# Fitting a nanobody to an NTF2 fold immunity protein

How does a binder cover an oily surface while satisfying the polar groups beside it? This site on an NTF2 fold immunity protein from Paenibacillus posed that problem. Its helices presented phenylalanine, proline and leucine, while a nearby histidine and aspartate offered hydrogen bonds, which demand precise geometry.

All structures and binding outcomes here were predicted by computer, and none was measured.

Target: MILYGRFELYFADRDTLLQDNRFGDDTAFGELTDVHAVATAIFPYLAEHYPRFLEETPFAISYNPIAEAWIIEGTLPPGSFGGVIYIALAKETGRMLMMYGTK

Starting nanobody: QVQLQESGGGLVQAGGSLRLSCKASGITETITMNTWYRQAPGKERELVALILDNGFTATVDSVKGRFTISRDNVQNTVYLEMNNLKPEDTAVYYCNATNLNSDIEYWGQGTQVTVSS

Predicted complex (target, then binder):
């Protein structure tokens, strides 16, 4: 279950992602080689820290080769208002580079 | 040929229980996530529960504590155990199997669950 993410997040460099790191913590999931690894790491984290995270399914998980990071975006039904979750995870370490949510 | 075969639906009284099964055959892709969806008449299809191949599970709030998803890797079968059923659980239930890396997914044909008051 992967949706196409926001285009600009694919091209941000690491420094740009870190400027928006308002909710990041020291979590590091280890190397994230593919989408399966990303989902396996992040879904339990989201279930623990975000009530009702299934409201934002499907998630878009995409790779940003400039930042060498995975980008995870929640979705909203068409016409909905409200925030979605945005997360950036470094590929090699699984360290959270950015976490932003509007709810 | 790839097939997901759902079974276990039927008519049940409120407060009752059912166990849905989704047996996979002919799948050559690695399946990394399984999901149950449901669709009531006149409503959009909604996610009910998911399970990852590492054993992580999640369910939507409306069925939390009543429904449990599980997977038997030996039999290639995913289950949805439904307890304390309510009339609002009435829907066609669909299973889905996904390879997250290839974004390939398979759907079952659906099984009807009807909960009478």
């Amino acid at each position: 279950m992967i949706l196409y993410g926001r285009f600009e997040l694919y091209f941000a460099d690491r420094d740009t992602l870190l400027q928006d790191n308002r909710f990041g913590d020291d979590t590091a999931f280890g190397e994230l080689t593919d989408v399966h690894a990303v989902a396996t790491a992040i879904f339990p984290y989201l279930a623990e820290h975000y009530p009702r995270f299934l409201e934002e399914t499907p998630f878009a998980i995409s790779y940003n080769p400039i930042a060498e990071a995975w980008i995870i975006e929640g979705t909203l039904p068409p016409g909905s208002f409200g925030g979605v979750i945005y997360i950036a995870l470094a590929k090699e370490t699984g360290r959270m580079l950015m976490m932003y949510g509007t709810k | 040929q790839v097939q997901l075969q759902e079974s276990g639906g039927g008519l049940v009284q409120a407060g009752g229980s059912l166990r849905l099964s989704c047996k996979a055959s002919g799948i050559t892709e690695t399946i990394t996530m399984n999901t149950w969806y449901r669709q009531a008449p006149g409503k959009e299809r909604e996610l009910v529960a998911l399970i990852l191949d590492n054993g992580f599970t999640a369910t939507v709030d409306s069925v939390k504590g009543r429904f449990t998803i599980s997977r038997d890797n030996v039999q290639n079968t995913v289950y949805l155990e439904m307890n304390n059923l309510k009339p609002e659980d009435t829907a066609v239930y669909y299973c889905n199997a996904t390879n997250l890396n290839s974004d390939i997914e398979y759907w079952g044909q659906g099984t009807q669950v009807t909960v009478s008051s």

Numbering runs sequentially along each chain, not by an antibody scheme. Each trial mutated the best nanobody so far, called the parent, and was compared with it.

## Trial 1: threonine 30 to isoleucine, threonine 32 to asparagine, alanine 58 to arginine

With these mutations applied, predicted binding was greatly reduced. In the parent's first binding loop, CDR1, Thr32 lay against the target's His36, while Thr30 had no steady partner. Ala58, in CDR2, met the target's Phe53 and Leu54. A long, charged arginine may have suited that oily patch poorly, but the variant had no reliable pose to inspect.

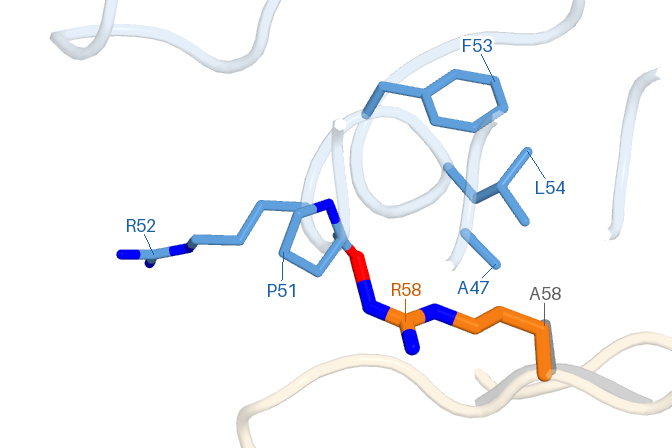
Alanine 58 to arginine, with the old side chain gray, the new one orange and target residues, including Phe53 and Leu54, blue. These views use one predicted model apiece and draw its polar contacts as dashes; the text follows the consensus of the predictions, so the two can differ.

## Trial 2: leucine 52 to histidine, aspartate 53 to histidine, aspartate 103 to arginine

My guess from the modelling is that these mutations weakened binding severely. The parent's Leu52 rested on the target's Phe43, Asp53 hydrogen-bonded to its His36, and Asp103, in CDR3, grazed its Ile2. The new contacts were uncertain, but two histidines could have disturbed both hydrophobic packing and the hydrogen bond.

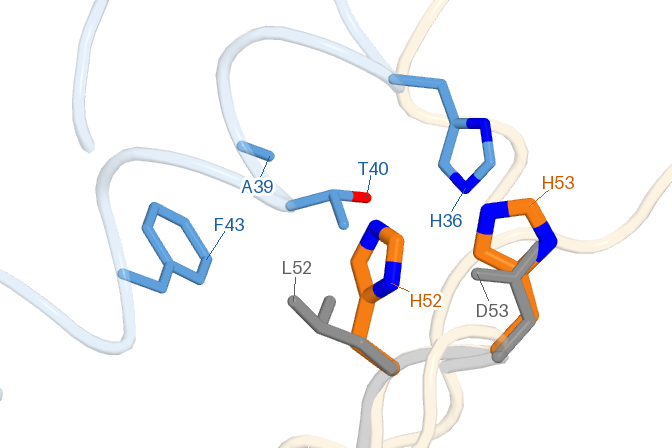
Leucine 52 and aspartate 53 to histidine, overlaid on the parent's pose near target His36 and Phe43.

## Trial 3: aspartate 53 to isoleucine, alanine 58 to serine, asparagine 101 to arginine

Binding-wise, this variant was predicted to be badly impaired, and it could not be placed confidently. The parent's Asn101, in CDR3, hydrogen-bonded to the target's Asp34 and the backbone of its Val35 and His36. Arginine was perhaps too long for that arrangement, and isoleucine's side chain could not replace the hydrogen bond from binder Asp53.

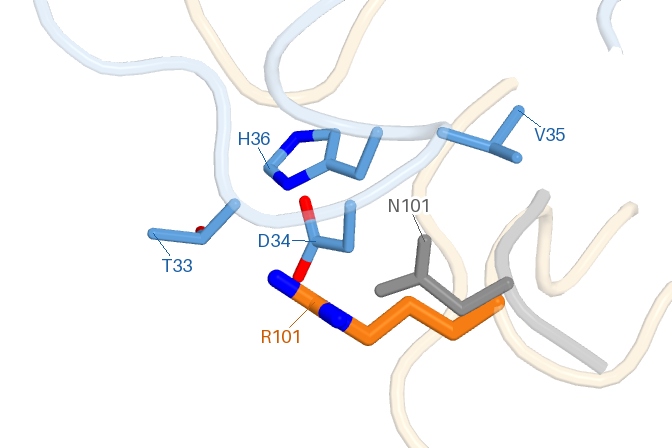
Asparagine 101 to arginine, overlaid on the parent's pose near target Asp34, Val35 and His36.

## Trial 4: threonine 32 to isoleucine, phenylalanine 56 to histidine, threonine 59 to isoleucine

The computed result was much weaker binding, with no dependable pose. In the parent's CDR2, Phe56 spanned the target's Phe43, Pro44 and Ala47, whereas Thr59 only brushed its Leu54. A smaller, more polar ring plausibly covered that surface less well, though either isoleucine could have contributed.

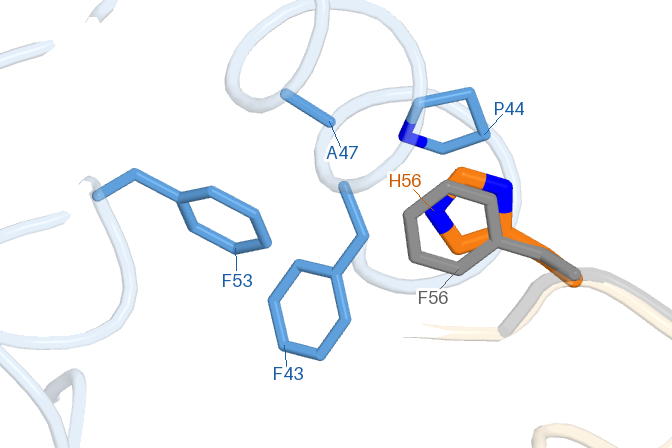
Phenylalanine 56 to histidine, overlaid on the parent's pose near target Phe43, Pro44 and Ala47.

## Trial 5: asparagine 54 to tyrosine, leucine 100 to glutamine, aspartate 103 to methionine

On evaluation, this variant was expected to bind far more weakly than the parent. Binder Asn54 had touched the target's Thr40, and Leu100 its His36. Tyrosine added bulk at the first contact and glutamine added polarity at the second. Either might have hurt, but the new interface remained unresolved.

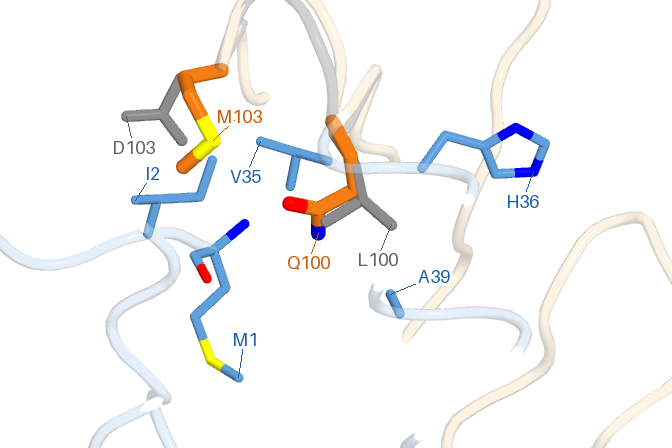
Leucine 100 to glutamine and aspartate 103 to methionine, overlaid on the parent's pose near target Ile2 and His36.

## Trial 6: asparagine 54 to tyrosine, phenylalanine 56 to tryptophan, leucine 100 to valine

With this set applied, modelled binding fell sharply and no convincing pose emerged. Two enlarged CDR2 side chains may have crowded the target helix between Thr40 and Ala47, while the shorter valine may have fallen short of its His36.

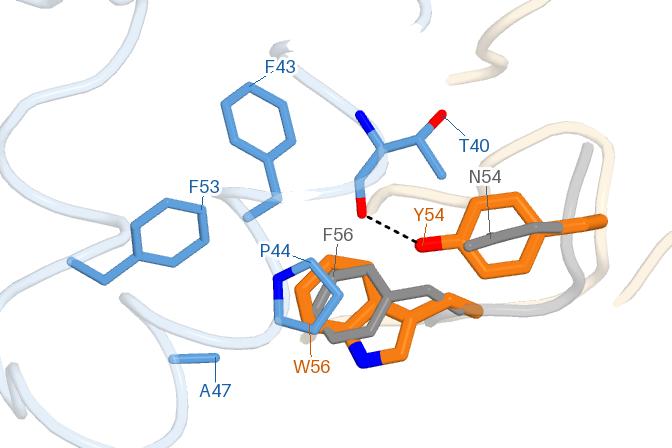
Phenylalanine 56 to tryptophan and asparagine 54 to tyrosine, near target Thr40, Phe43 and Pro44.

## Trial 7: threonine 32 to glycine, aspartate 53 to isoleucine, phenylalanine 56 to valine

My reading of the prediction is that these mutations weakened binding greatly. They replaced two partners of the target's His36 and removed the ring covering its Phe43 and Pro44. The resulting geometry was unclear, but both polar and oily contacts probably suffered.

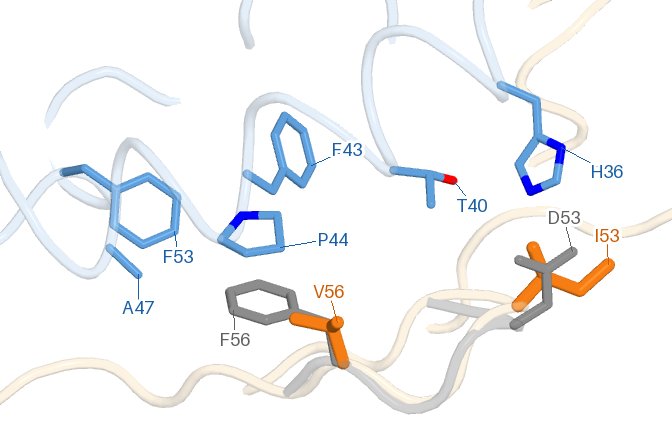
Phenylalanine 56 to valine and aspartate 53 to isoleucine, overlaid on the parent's pose near target His36 and Phe43.

## Trial 8: leucine 52 to tyrosine, aspartate 53 to glutamate, asparagine 54 to arginine

In predicted binding, this variant was heavily impaired and lacked a trustworthy pose. The three original residues had met the target's Phe43, His36 and Thr40, respectively. Glutamate kept the negative charge, but every replacement was longer, suggesting that this stretch of CDR2 had little room to spare.

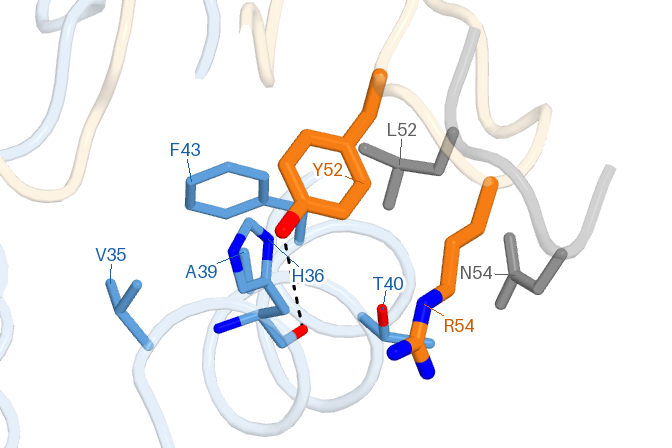
Leucine 52 to tyrosine and asparagine 54 to arginine, near target His36, Thr40 and Phe43.

## Trial 9: alanine 58 to serine, threonine 59 to serine, leucine 100 to methionine

Computed for these mutations: tighter binding to the target. Where binder Leu100 had met only the target's His36, Met100 also reached its Ala39. Ser58 kept contact with target Leu54 but lost Phe53, and Ser59 skimmed Leu54 as threonine had. Elsewhere, the salt bridge between binder Asp61 and target Arg52 disappeared.

Methionine's flexible, unbranched chain may have fitted the helix well enough to outweigh those losses, although its effect was not isolated. All three mutations passed into the new parent.

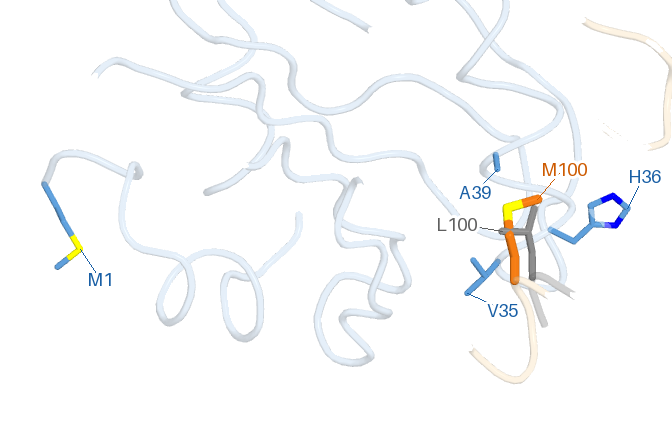
Leucine 100 to methionine, near target His36 and Ala39.

## Trial 10: leucine 52 to glutamine, aspartate 53 to leucine, serine 58 to tyrosine

Once evaluated, this nanobody was predicted to bind much more weakly than the parent, with no clear placement. A polar amide replaced a greasy partner of the target's Phe43, and a hydrocarbon replaced a hydrogen-bond partner of its His36. That reversal likely mismatched both, and tyrosine may have crowded target Leu54.

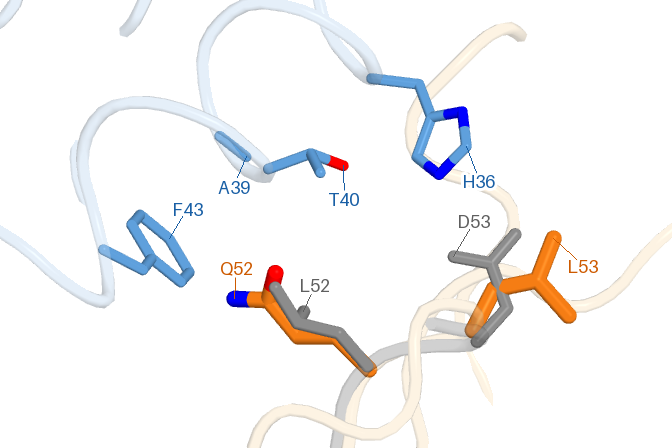
Leucine 52 to glutamine and aspartate 53 to leucine, overlaid on the parent's pose near target His36 and Phe43.

## Trial 11: asparagine 54 to threonine, threonine 98 to glutamine, aspartate 103 to glycine

With these mutations applied, predicted binding was enhanced. Binder Thr54 sat against the target's Thr40, as asparagine had, and CDR3 positions 98 and 103 made no lasting target contact before or after. The contacts therefore did not explain the gain, though a change in loop shape was possible. This variant became the parent.

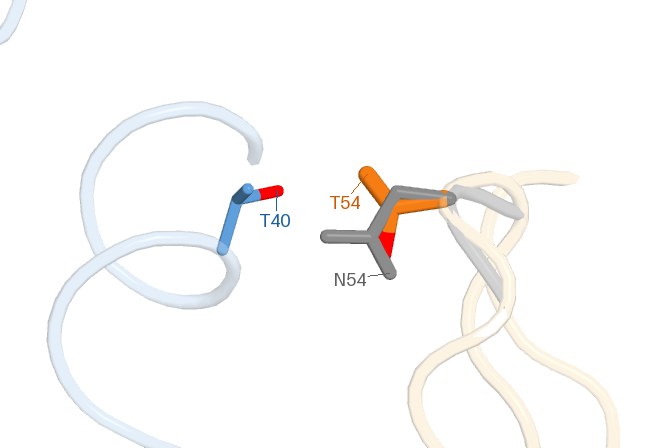
Asparagine 54 to threonine, beside target Thr40.

## Trial 12: leucine 52 to phenylalanine, aspartate 53 to histidine, phenylalanine 56 to tryptophan

My guess, given the computation, is that this combination weakened binding drastically. Larger rings might seem natural partners for the target's Phe43, but no credible pose supported that idea. They may have overfilled the space, while histidine removed the acidic partner of target His36.

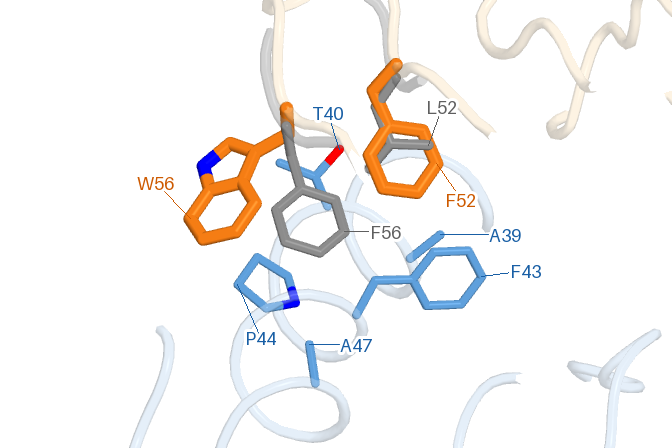
Phenylalanine 56 to tryptophan and leucine 52 to phenylalanine, overlaid on the parent's pose near target Phe43 and Pro44.

## Trial 13: aspartate 53 to serine, phenylalanine 56 to isoleucine, serine 58 to lysine

Binding-wise, the modelled variant was severely impaired, and its contacts could not be assigned. Serine can hydrogen-bond but may have been too short to reach the target's His36. Isoleucine offered no flat ring to target Phe43 and Pro44, and lysine put charge at a position that had faced its Leu54.

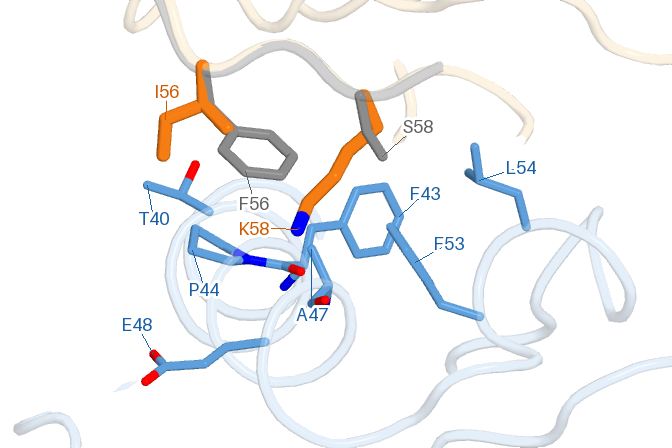
Phenylalanine 56 to isoleucine and serine 58 to lysine, overlaid on the parent's pose near target Phe43 and Leu54.

## Trial 14: leucine 50 to asparagine, leucine 52 to phenylalanine, serine 59 to arginine

The computation gave far weaker binding and no settled pose. The parent's Leu50 and Leu52 had leaned on the target's Leu54 and Phe43, respectively. Making one polar and the other bulkier plausibly spoiled that packing, although the new arginine could also have interfered.

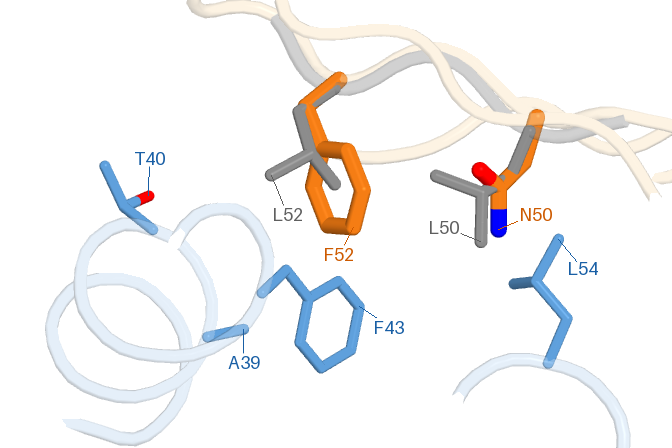
Leucine 52 to phenylalanine and leucine 50 to asparagine, overlaid on the parent's pose near target Phe43 and Leu54.

## Trial 15: methionine 33 to phenylalanine, phenylalanine 56 to methionine, serine 58 to threonine

Evaluated against the parent, this binder was expected to hold much more weakly, and its position was uncertain. Met33, in CDR1, had only grazed the target's Phe43, whereas binder Phe56 lay against it. Swapping their side chains may have moved the ring away from where it was useful, while threonine added a branch near target Leu54.

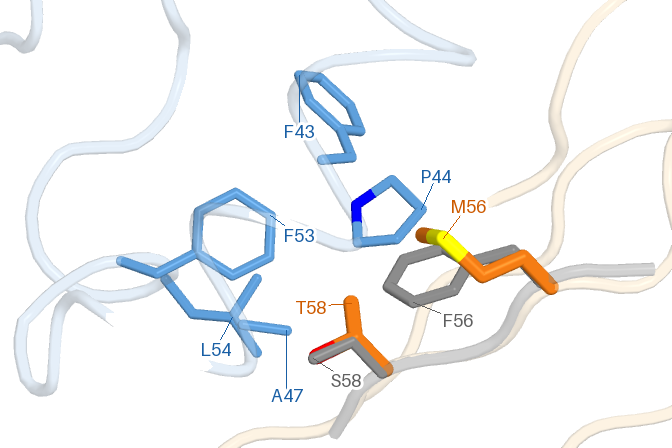
Phenylalanine 56 to methionine and serine 58 to threonine, overlaid on the parent's pose near target Phe43 and Leu54.

## Trial 16: serine 58 to glutamine, serine 59 to lysine, asparagine 101 to histidine

With these mutations in place, predicted binding was reduced. Binder Gln58 touched the target's Phe53 as well as Leu54, and Lys59 stayed at the margin. His101 rested on target His36 but lost asparagine's hydrogen bonds to Asp34 and the neighbouring target backbone. Extra packing apparently could not repay the loss of that network.

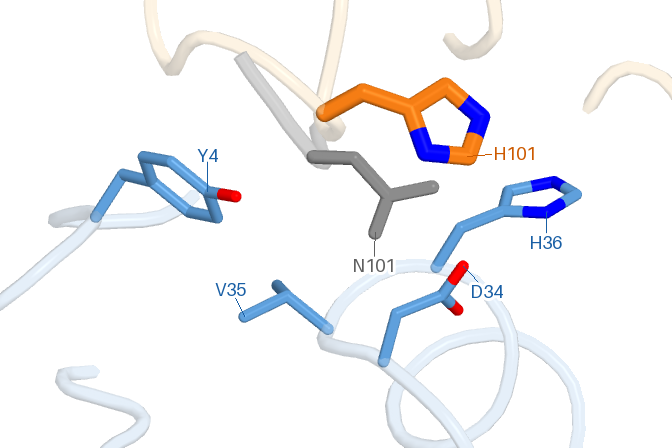
Asparagine 101 to histidine, near target Asp34, Val35 and His36.

## Trial 17: aspartate 53 to lysine, threonine 54 to leucine, phenylalanine 56 to tyrosine

My reading of the model is that these mutations weakened binding greatly. Lysine reversed the charge facing the target's His36, leucine added bulk by its Thr40, and tyrosine brought a hydroxyl to the oily patch around its Phe43. Without a reliable pose, all three remained possible causes.

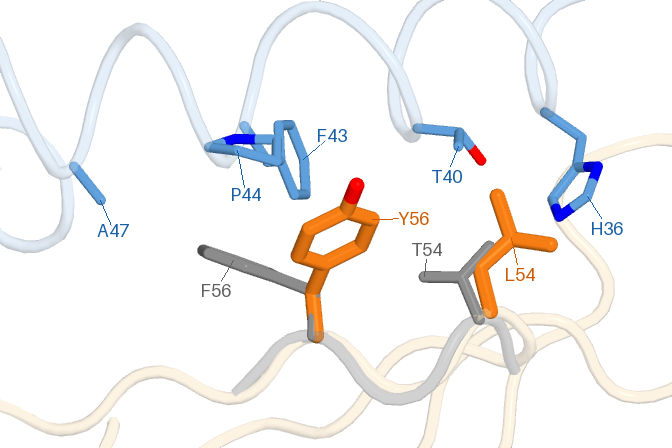
Phenylalanine 56 to tyrosine and threonine 54 to leucine, overlaid on the parent's pose near target Thr40 and Phe43.

## Trial 18: leucine 52 to isoleucine, phenylalanine 56 to valine, asparagine 101 to glutamate

In computed binding, this variant was strongly impaired and could not be positioned with confidence. Isoleucine and valine branch close to the backbone and may have covered the target's Phe43 poorly. Glutamate lacked asparagine's hydrogen-bond donor and could have repelled target Asp34.

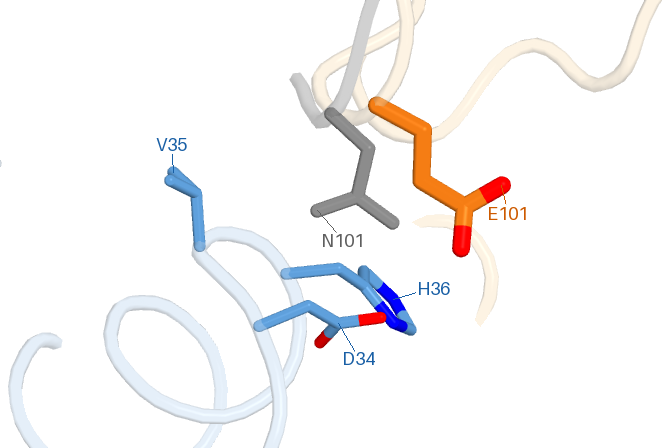
Asparagine 101 to glutamate, overlaid on the parent's pose near target Asp34, Val35 and His36.

## The resulting nanobody

The best design came from trial 11 and carried Thr54, Ser58, Ser59, Gln98, Met100 and Gly103. It was predicted to bind far better than the starting nanobody, with moderate confidence in its interface.

Final sequence: QVQLQESGGGLVQAGGSLRLSCKASGITETITMNTWYRQAPGKERELVALILDTGFTSSVDSVKGRFTISRDNVQNTVYLEMNNLKPEDTAVYYCNAQNMNSGIEYWGQGTQVTVSS

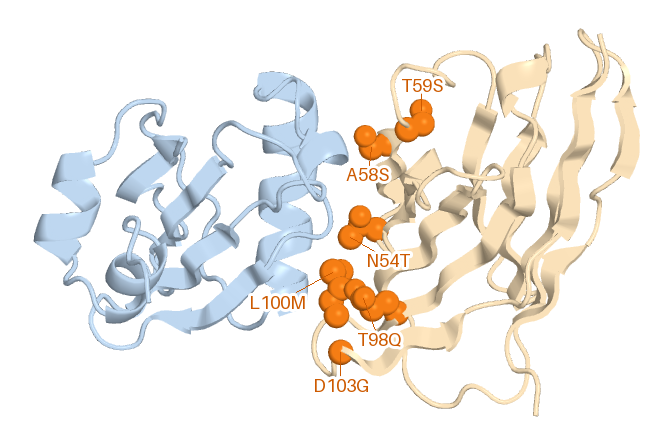
The final complex, with the target pale blue, the binder pale orange and the mutated side chains as orange spheres.

## What this target wants

On the oily surface, the predictions favored binder Phe56 over the target's Phe43, Pro44 and Ala47, supported by binder Leu52. The nanobody's Leu50 and framework residues Leu47 and Val60 gathered around target Leu54.

At the polar end, they favored short hydrogen-bonding side chains: binder Asp53 for target His36, and binder Asn101 for target Asp34 and the adjacent backbone. The preferred design also had Thr32 and a flexible Met100 against target His36, a compact Thr54 against its Thr40, and a small Ser58 beside its Leu54.

Every variant that replaced the binder's Leu52, Asp53, Phe56 or Asn101 was predicted to bind more weakly, even with similar side chains, as was every variant with a bulky residue at 54 or 58. Because mutations always came in threes, individual roles remained inferences. On balance, the predictions favored keeping those four residues and avoiding extra bulk or positive charge in CDR2.